# Side-chain swaps in an antibody Fv against a nematode RH1 domain-containing protein

The target was an RH1 domain-containing protein from Nematoda, possibly just one domain of it.

Target sequence: MVSTEFACVMADSPSRNVTVVDIYDLAAVIGKDFERLIELFGSENFVSLLPKVISALELLESFAGRNERENQEIDRLKCAVERLEAEKRERKEGVLKFQQVFIC

Starting Fv: VH: QVQLVQSGGEVKKPGASVKVSCKASGYTFTGYFLSWVRQAPGQGLEWMGWIIPHSGDTNYEQKFQGRVTMTTDTSTGTAYMELRSLTSDDTAVYYCARAHDGPGPIFNYGVLGVWGQGTTVTVSS VL: DIQLTQSPDSLAVSLGERATINCKSSQSLRLLFFPGDTLAWYQQKPGQPPKLLIYWADTRASGVPDRFSGSGSGTDFTLTISSLQAEDVAVYYCQQYRTLLYTFGGGTKVDIK

This is the structural model for those sequences.
Amino acid sequence: MVSTEFACVMADSPSRNVTVVDIYDLAAVIGKDFERLIELFGSENFVSLLPKVISALELLESFAGRNERENQEIDRLKCAVERLEAEKRERKEGVLKFQQVFIC
Amino acid sequence: QVQLVQSGGEVKKPGASVKVSCKASGYTFTGYFLSWVRQAPGQGLEWMGWIIPHSGDTNYEQKFQGRVTMTTDTSTGTAYMELRSLTSDDTAVYYCARAHDGPGPIFNYGVLGVWGQGTTVTVSS
Amino acid sequence: DIQLTQSPDSLAVSLGERATINCKSSQSLRLLFFPGDTLAWYQQKPGQPPKLLIYWADTRASGVPDRFSGSGSGTDFTLTISSLQAEDVAVYYCQQYRTLLYTFGGGTKVDIK
């Protein structure tokens, strides 16, 4: 039997979840667009938009971080359940073999 | 010559309100965040909140939420900070401060580059 | 809220010697939009408003002498005065603007020994 860590190595693909790194990449793109727009049109009309965008990106960062932690915990629990079920199965098999020896 | 000139010092009784003014000149008033910062005698700097003159949007530190109102008059280029229900703990020098004007001024929104001279508010019984 | 802890609370340095002031943040001050650390340093002399010295952790504001320098990243920052002058006697504050709720450090008083 291979280690249970091998069975629990990878659970997901990147397309199923937004990561904190994805939010940082989005923030970088938005930031560059803001710099360009300010250079072209001045800052006056964009200054009121900035705190709204920052708040939205920070909220997304918080959700992505929470989602990553929850997925990691689910994976740990799945590995723990698989390990305990395997241990339970081994005990049942040992008991059954012992009973067969005594009956025969 | 960018300047922020504040109203004169005030003496108030506990329970009263105070409204401090900050007259801006030498720049486009609506292009920059304005913060209010206070300093109790012998103490450090305490940020109270900011206002965006263009939109009137405000953001207040939790401690002052419900007691402070920040406003502007864009026609005169003047910012106001009103603090209500004063106690002796509100005795301080109150400053207005404008966001720094440097590369990418929107990204310097929290950098306090220009300061008013301060307004002393004394709350005593 | 992001908390800033300055150390030491006060320090005495001989004229011409190096003064070092530390600021530690409870969270990273790296800005999401732009590579950089959202930390500023201010100097305040008695009876005067604060004066901006450093922003973006290491960028000197216009008119600030070369002896003032900022360094550090993430959560740990330093203001260094390479050769203390008499006019540098003041209280120095760090300030974060990583979030829309700004905070200041408690201040560091610098005196001549």

Nothing was measured in a lab: all structures were computed, and each effect was judged from the predicted interface.

## Round 1

H:Tyr109Phe in CDR-H3 and L:Arg98Lys in CDR-L3 together reduced predicted binding. (H: and L: mark the binder's heavy and light chains, each numbered sequentially; target residues have no prefix.) Neither this variant nor the starting Fv could be placed reliably on the target, so contacts offered no explanation. The starting Fv remained the template, the best design so far.

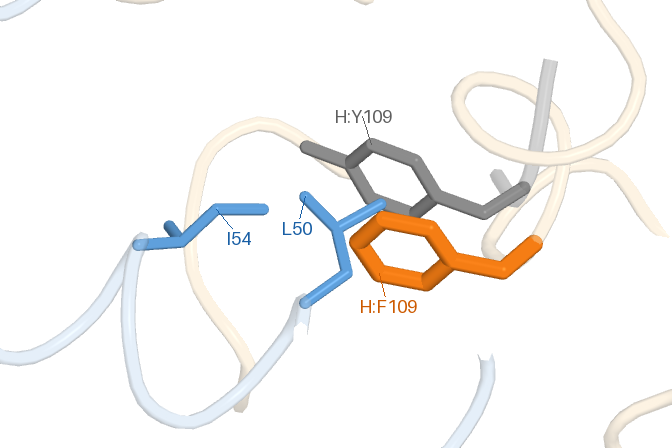
H:Tyr109Phe near target Leu50 and Ile54, with the old side chain in gray, the new one in orange and target residues in blue. In every panel, a dashed line is a polar contact in that particular model; the text counts only contacts that most of the models share.

## Round 2

Predicted affinity rose with L:Phe33Leu and L:Phe34Tyr in CDR-L1 plus L:Thr99Ser in CDR-L3. The Fv now had a well-defined position. L:Leu33 sat against a mostly hydrophobic, helical patch of target Ala27, Ile30, Gly31, Val53, Ile54 and Leu57. L:Tyr34 lay against Glu35, while L:Ser99 made no consistent contact.

Leucine may have fitted that patch better than the bulkier phenylalanine, but no swap was tested alone. All three went into the template.

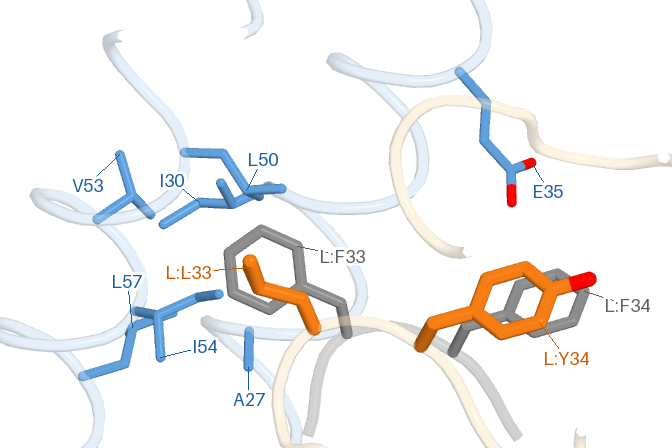
L:Phe33Leu and L:Phe34Tyr with target Ala27, Ile30, Glu35, Leu50, Val53, Ile54 and Leu57.

## Round 3

L:Leu32Tyr in CDR-L1 improved predicted binding and was kept. The leucine had touched target Tyr24, Leu57, Glu58 and Glu61, whereas the tyrosine touched only Tyr24, and neighboring L:Leu33 lost its contact with Val53. Pairing two aromatic rings can be favorable, but these thinner contacts did not really account for the gain.

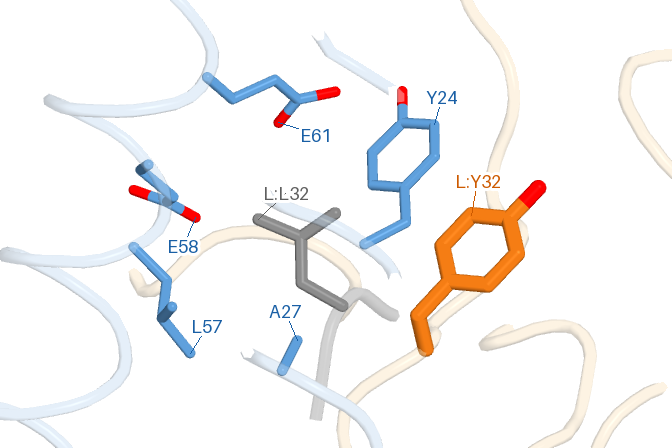
L:Leu32Tyr beside target Tyr24, Ala27, Leu57, Glu58 and Glu61.

## Round 4

With H:Ile106Met in CDR-H3, predicted affinity fell. Isoleucine had rested on target Ile38, Phe46 and Leu50. Methionine kept those partners and also reached Phe34 and Ser43, so touching more of the target was not enough. Its flexible chain may have filled this hydrophobic patch less firmly than a branched one. The template kept isoleucine.

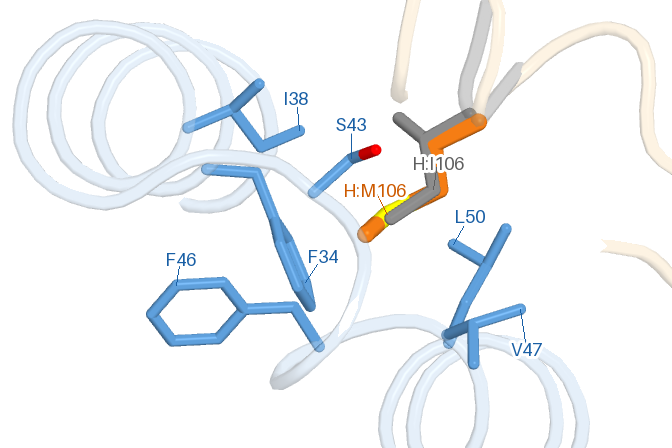
H:Ile106Met among target Phe34, Ile38, Ser43, Phe46, Val47 and Leu50.

## Round 5

Combining H:Asp57Asn in CDR-H2, H:Tyr109Trp and L:Tyr34Phe sharply reduced predicted binding. In the template, H:Asp57 formed a salt bridge with target Lys52, H:Tyr109 lay on Leu50 and Ile54, and L:Tyr34 met Glu35. The variant had no reliable placement and was dropped.

Asparagine removed a charge, tryptophan added bulk and phenylalanine removed a hydroxyl. Any of these could have been responsible.

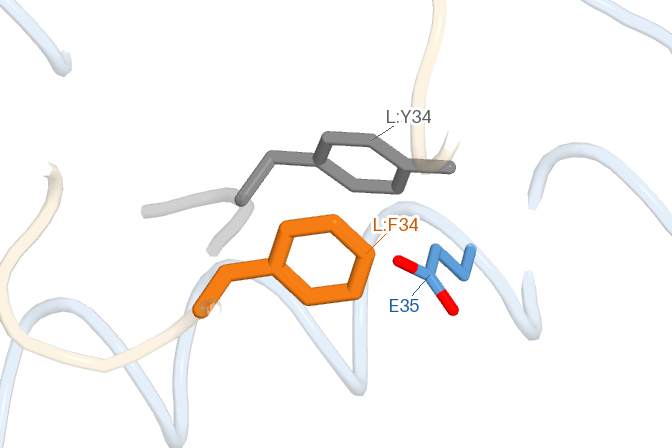
L:Tyr34Phe near target Glu35, with the variant overlaid on the template's pose.

## Round 6

Predicted affinity fell steeply after H:Phe33Asn in CDR-H1 and H:Ile52Leu in CDR-H2. Both original residues had touched target Pro51, with H:Phe33 also on Val47 and H:Ile52 on Ser48. The model could no longer position the Fv with confidence.

Trading an aromatic ring for a small polar amide on a nonpolar surface was a plausible cause, although leucine's different branching could also have mattered. Neither swap was kept.

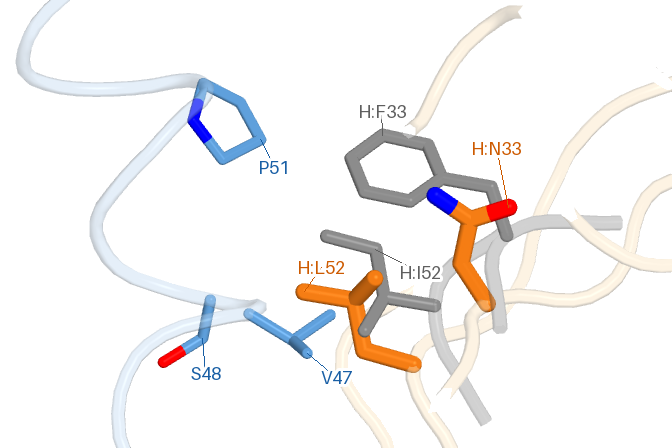
H:Ile52Leu and H:Phe33Asn with target Val47, Ser48 and Pro51.

## Round 7

H:Ile106Thr decreased predicted affinity. Where isoleucine had engaged target Ile38, Phe46 and Leu50, threonine only grazed Glu35 and Ile38, though H:Phe107 picked up a contact with Ile38. Threonine was probably too short and polar for the hydrophobic patch, and the template stood.

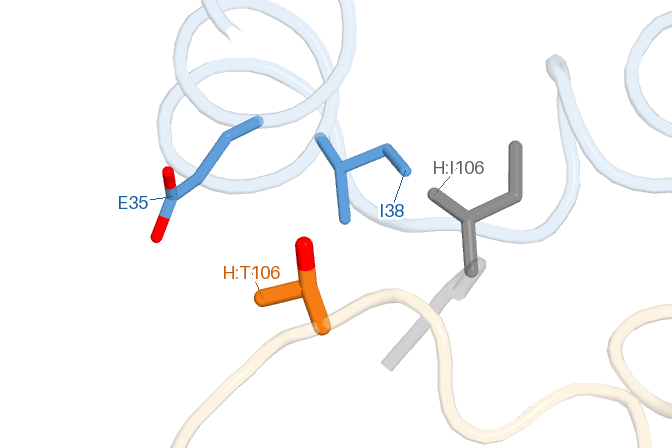
H:Ile106Thr near target Glu35 and Ile38, with the old binder overlaid on the new pose.

## Round 8

Together, H:Asp57Ala, L:Tyr32Leu and L:Tyr34Asp greatly reduced predicted binding. No dependable complex emerged, and the set was discarded. Alanine could not keep the salt bridge to target Lys52, leucine undid the round 3 swap beside Tyr24, and aspartate put a negative charge where tyrosine had met Glu35. Each was a reasonable suspect, but their shares could not be separated.

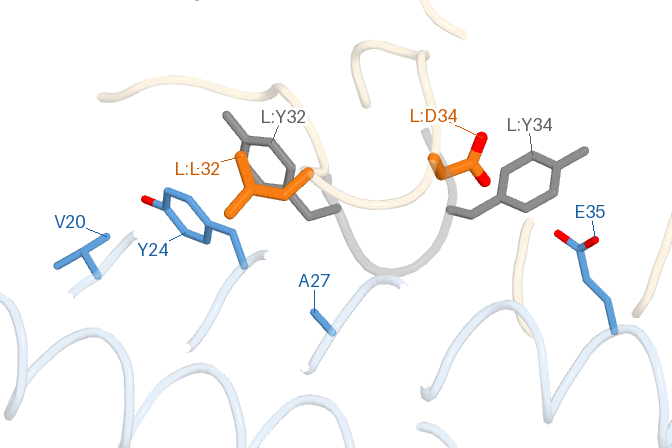
L:Tyr32Leu and L:Tyr34Asp overlaid on the template's pose, with target Val20, Tyr24, Ala27 and Glu35.

## Round 9

H:His54Gly in CDR-H2, L:Leu33His and L:Leu100Val in CDR-L3 brought a large decrease in predicted affinity. H:His54 had made no stable contact, but L:Leu33 had sat on target Ile30, Gly31 and Ile54, and L:Leu100 on Pro51 and Ile54.

The variant's placement was uncertain. A polar histidine and a shorter valine may both have weakened nonpolar packing, and glycine may have loosened its loop. The template was left as it was.

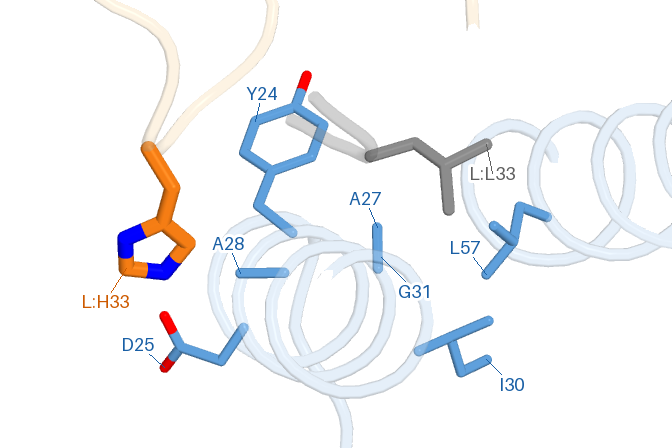
L:Leu33His overlaid on the template's pose, near target residues including Ala27, Ile30, Gly31 and Leu57.

## Round 10

Predicted binding was much reduced by H:Ile106Asn, H:Phe107Asp and L:Ser99Ala. In the template, H:Ile106 covered target Ile38, Phe46 and Leu50, H:Phe107 covered Phe34 and Leu50, and L:Ser99 merely brushed Glu58.

The variant found no convincing position and was not kept. The likeliest reading was that an amide and a carboxylate in CDR-H3 made poor partners for this greasy surface, since both are costly to remove from water.

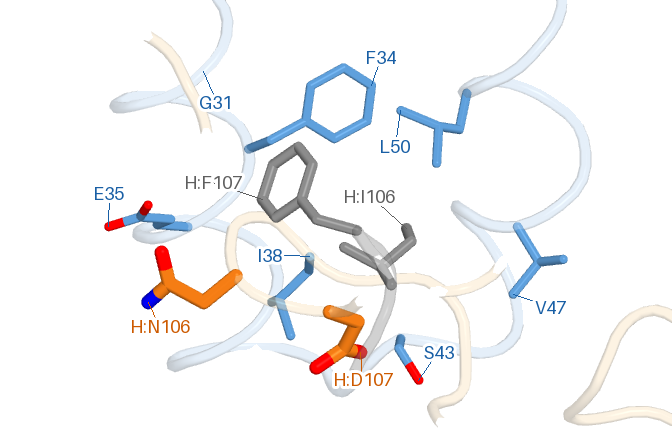
H:Ile106Asn and H:Phe107Asp overlaid on the template's pose, near target residues including Phe34, Glu35, Ile38 and Leu50.

## Round 11

H:Ile106Phe with L:Leu31Ala in CDR-L1 increased predicted affinity, and both entered the template. Phenylalanine retained target Ile38, Phe46 and Leu50 and added Phe34, Ser43 and Val47. L:Leu31 had lacked a consistent contact, while alanine just touched Tyr24. Elsewhere, H:Phe107 gained a contact with Glu35, L:Arg30 with Tyr24, and L:Tyr32 with Leu57.

Methionine had reached nearly the same residues in round 4, so a rigid aromatic ring may have mattered more than reach. However, the alanine could also have helped by letting CDR-L1 settle.

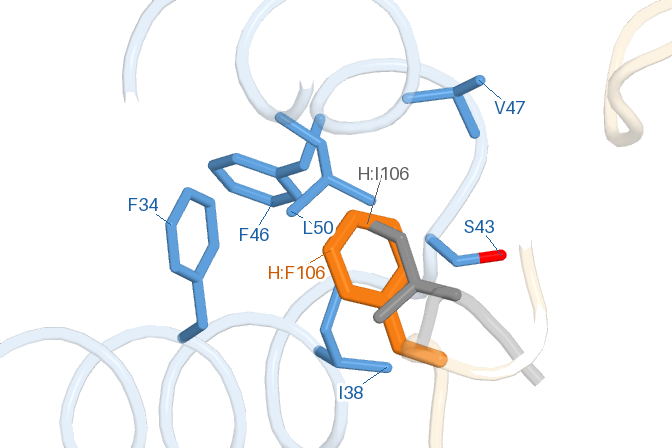
H:Ile106Phe among target Phe34, Ile38, Ser43, Phe46, Val47 and Leu50.

## Round 12

L:Arg98Lys on its own improved predicted binding and was carried forward. Both residues hydrogen-bonded to target Tyr24 and formed a salt bridge with Glu61. The visible difference was nearby, where L:Tyr32 gained a contact with Ile54, perhaps because the slimmer lysine left it more room. The same swap had been part of the losing pair in round 1, on a different template, so that result had been a poor guide to its individual effect.

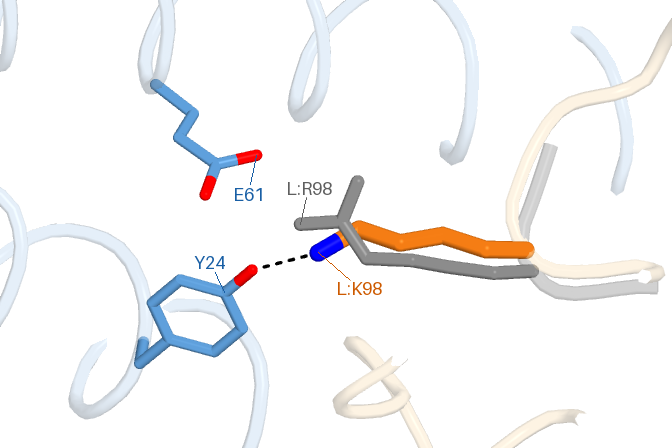
L:Arg98Lys with target Tyr24 and Glu61.

## Round 13

After L:Tyr32Ile, predicted affinity fell sharply. By now the tyrosine lay against target Tyr24, Ile54, Leu57, Glu58 and Glu61, and hydrogen-bonded to Glu61. Isoleucine lost that bond and the Ile54 contact, and L:Leu33 lost Gly31.

A new contact between H:Ile52 and Ser48 and a backbone hydrogen bond between L:Arg30 and Tyr24 did not compensate. Together with round 3, this suggested that an aliphatic chain could not replace the hydroxyl-bearing ring. Tyrosine stayed.

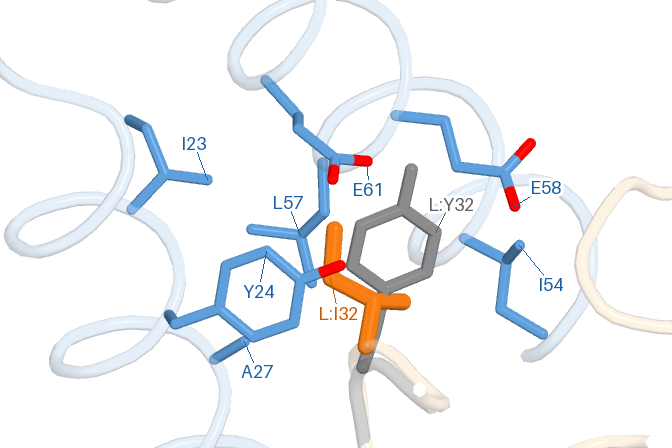
L:Tyr32Ile with target residues including Tyr24, Ile54, Leu57, Glu58 and Glu61.

## Round 14

L:Tyr32Gly strongly reduced predicted binding. All of the tyrosine's contacts gave way to a hydrogen bond between the glycine backbone and that of target Ala28. L:Leu33 traded Phe34 and Val53 for Ile54, and H:Phe107 gained Gly31. This rearrangement apparently could not make up for the missing ring, and glycine may also have made the loop floppier. The swap was rejected.

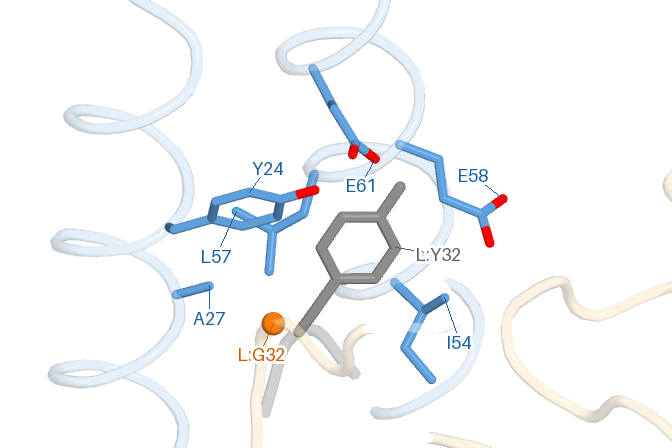
L:Tyr32Gly with target Tyr24, Ala27, Ile54, Leu57, Glu58 and Glu61.

## Round 15

L:Ala31Tyr produced a large fall in predicted affinity and was not kept. Alanine had only skimmed target Tyr24, and tyrosine made similarly faint contacts with Tyr24, Leu50 and Ile54. These did not explain so large a loss, though the extra bulk may have disturbed CDR-L1.

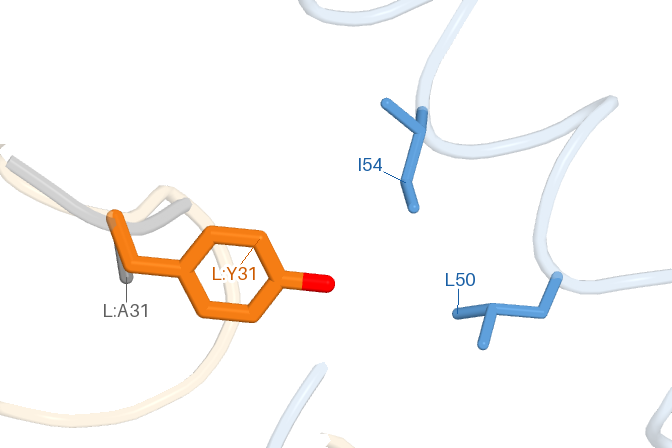
L:Ala31Tyr near target Leu50 and Ile54.

## The final design and what the target wants

The best design was the template from round 12, with predicted binding far better than at the start and a confidently modelled interface. It carried H:Ile106Phe, L:Leu31Ala, L:Leu32Tyr, L:Phe33Leu, L:Phe34Tyr, L:Arg98Lys and L:Thr99Ser.

Final Fv: VH: QVQLVQSGGEVKKPGASVKVSCKASGYTFTGYFLSWVRQAPGQGLEWMGWIIPHSGDTNYEQKFQGRVTMTTDTSTGTAYMELRSLTSDDTAVYYCARAHDGPGPFFNYGVLGVWGQGTTVTVSS VL: DIQLTQSPDSLAVSLGERATINCKSSQSLRAYLYPGDTLAWYQQKPGQPPKLLIYWADTRASGVPDRFSGSGSGTDFTLTISSLQAEDVAVYYCQQYKSLLYTFGGGTKVDIK

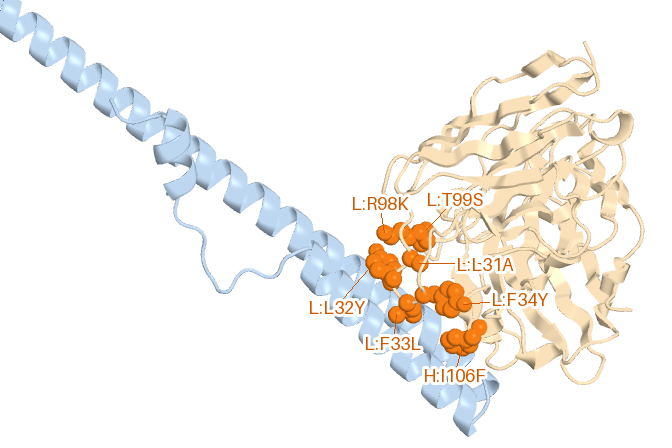
The whole final complex, with the target in pale blue, the binder in pale orange and side chains that differ from the start as orange spheres.

The predictions favored hydrophobic coverage of the target's helices. H:Phe106 spanned the patch around Phe34, Ile38, Phe46 and Leu50, with H:Phe107 alongside, and L:Leu33 covered the area around Ala27, Ile30 and Val53. H:Phe33, H:Trp50, H:Ile52, H:Tyr109 and L:Leu100 lined the stretch formed by Val47, Leu50, Pro51 and Ile54.

Around that core, they favored matched polar partners. Single swaps gave the clearest support to L:Tyr32 and L:Lys98, both engaging Tyr24 and Glu61. H:Asp57 paired with Lys52 but was only changed in combination, and H:Thr30, which hydrogen-bonded to Glu44, was never varied.

The predictions argued against leucine, isoleucine or glycine at L:32, methionine or threonine at H:106, and tyrosine at L:31. Less directly, the combined swaps warned against neutralizing H:Asp57 or putting polar side chains at H:33, H:107 or L:33.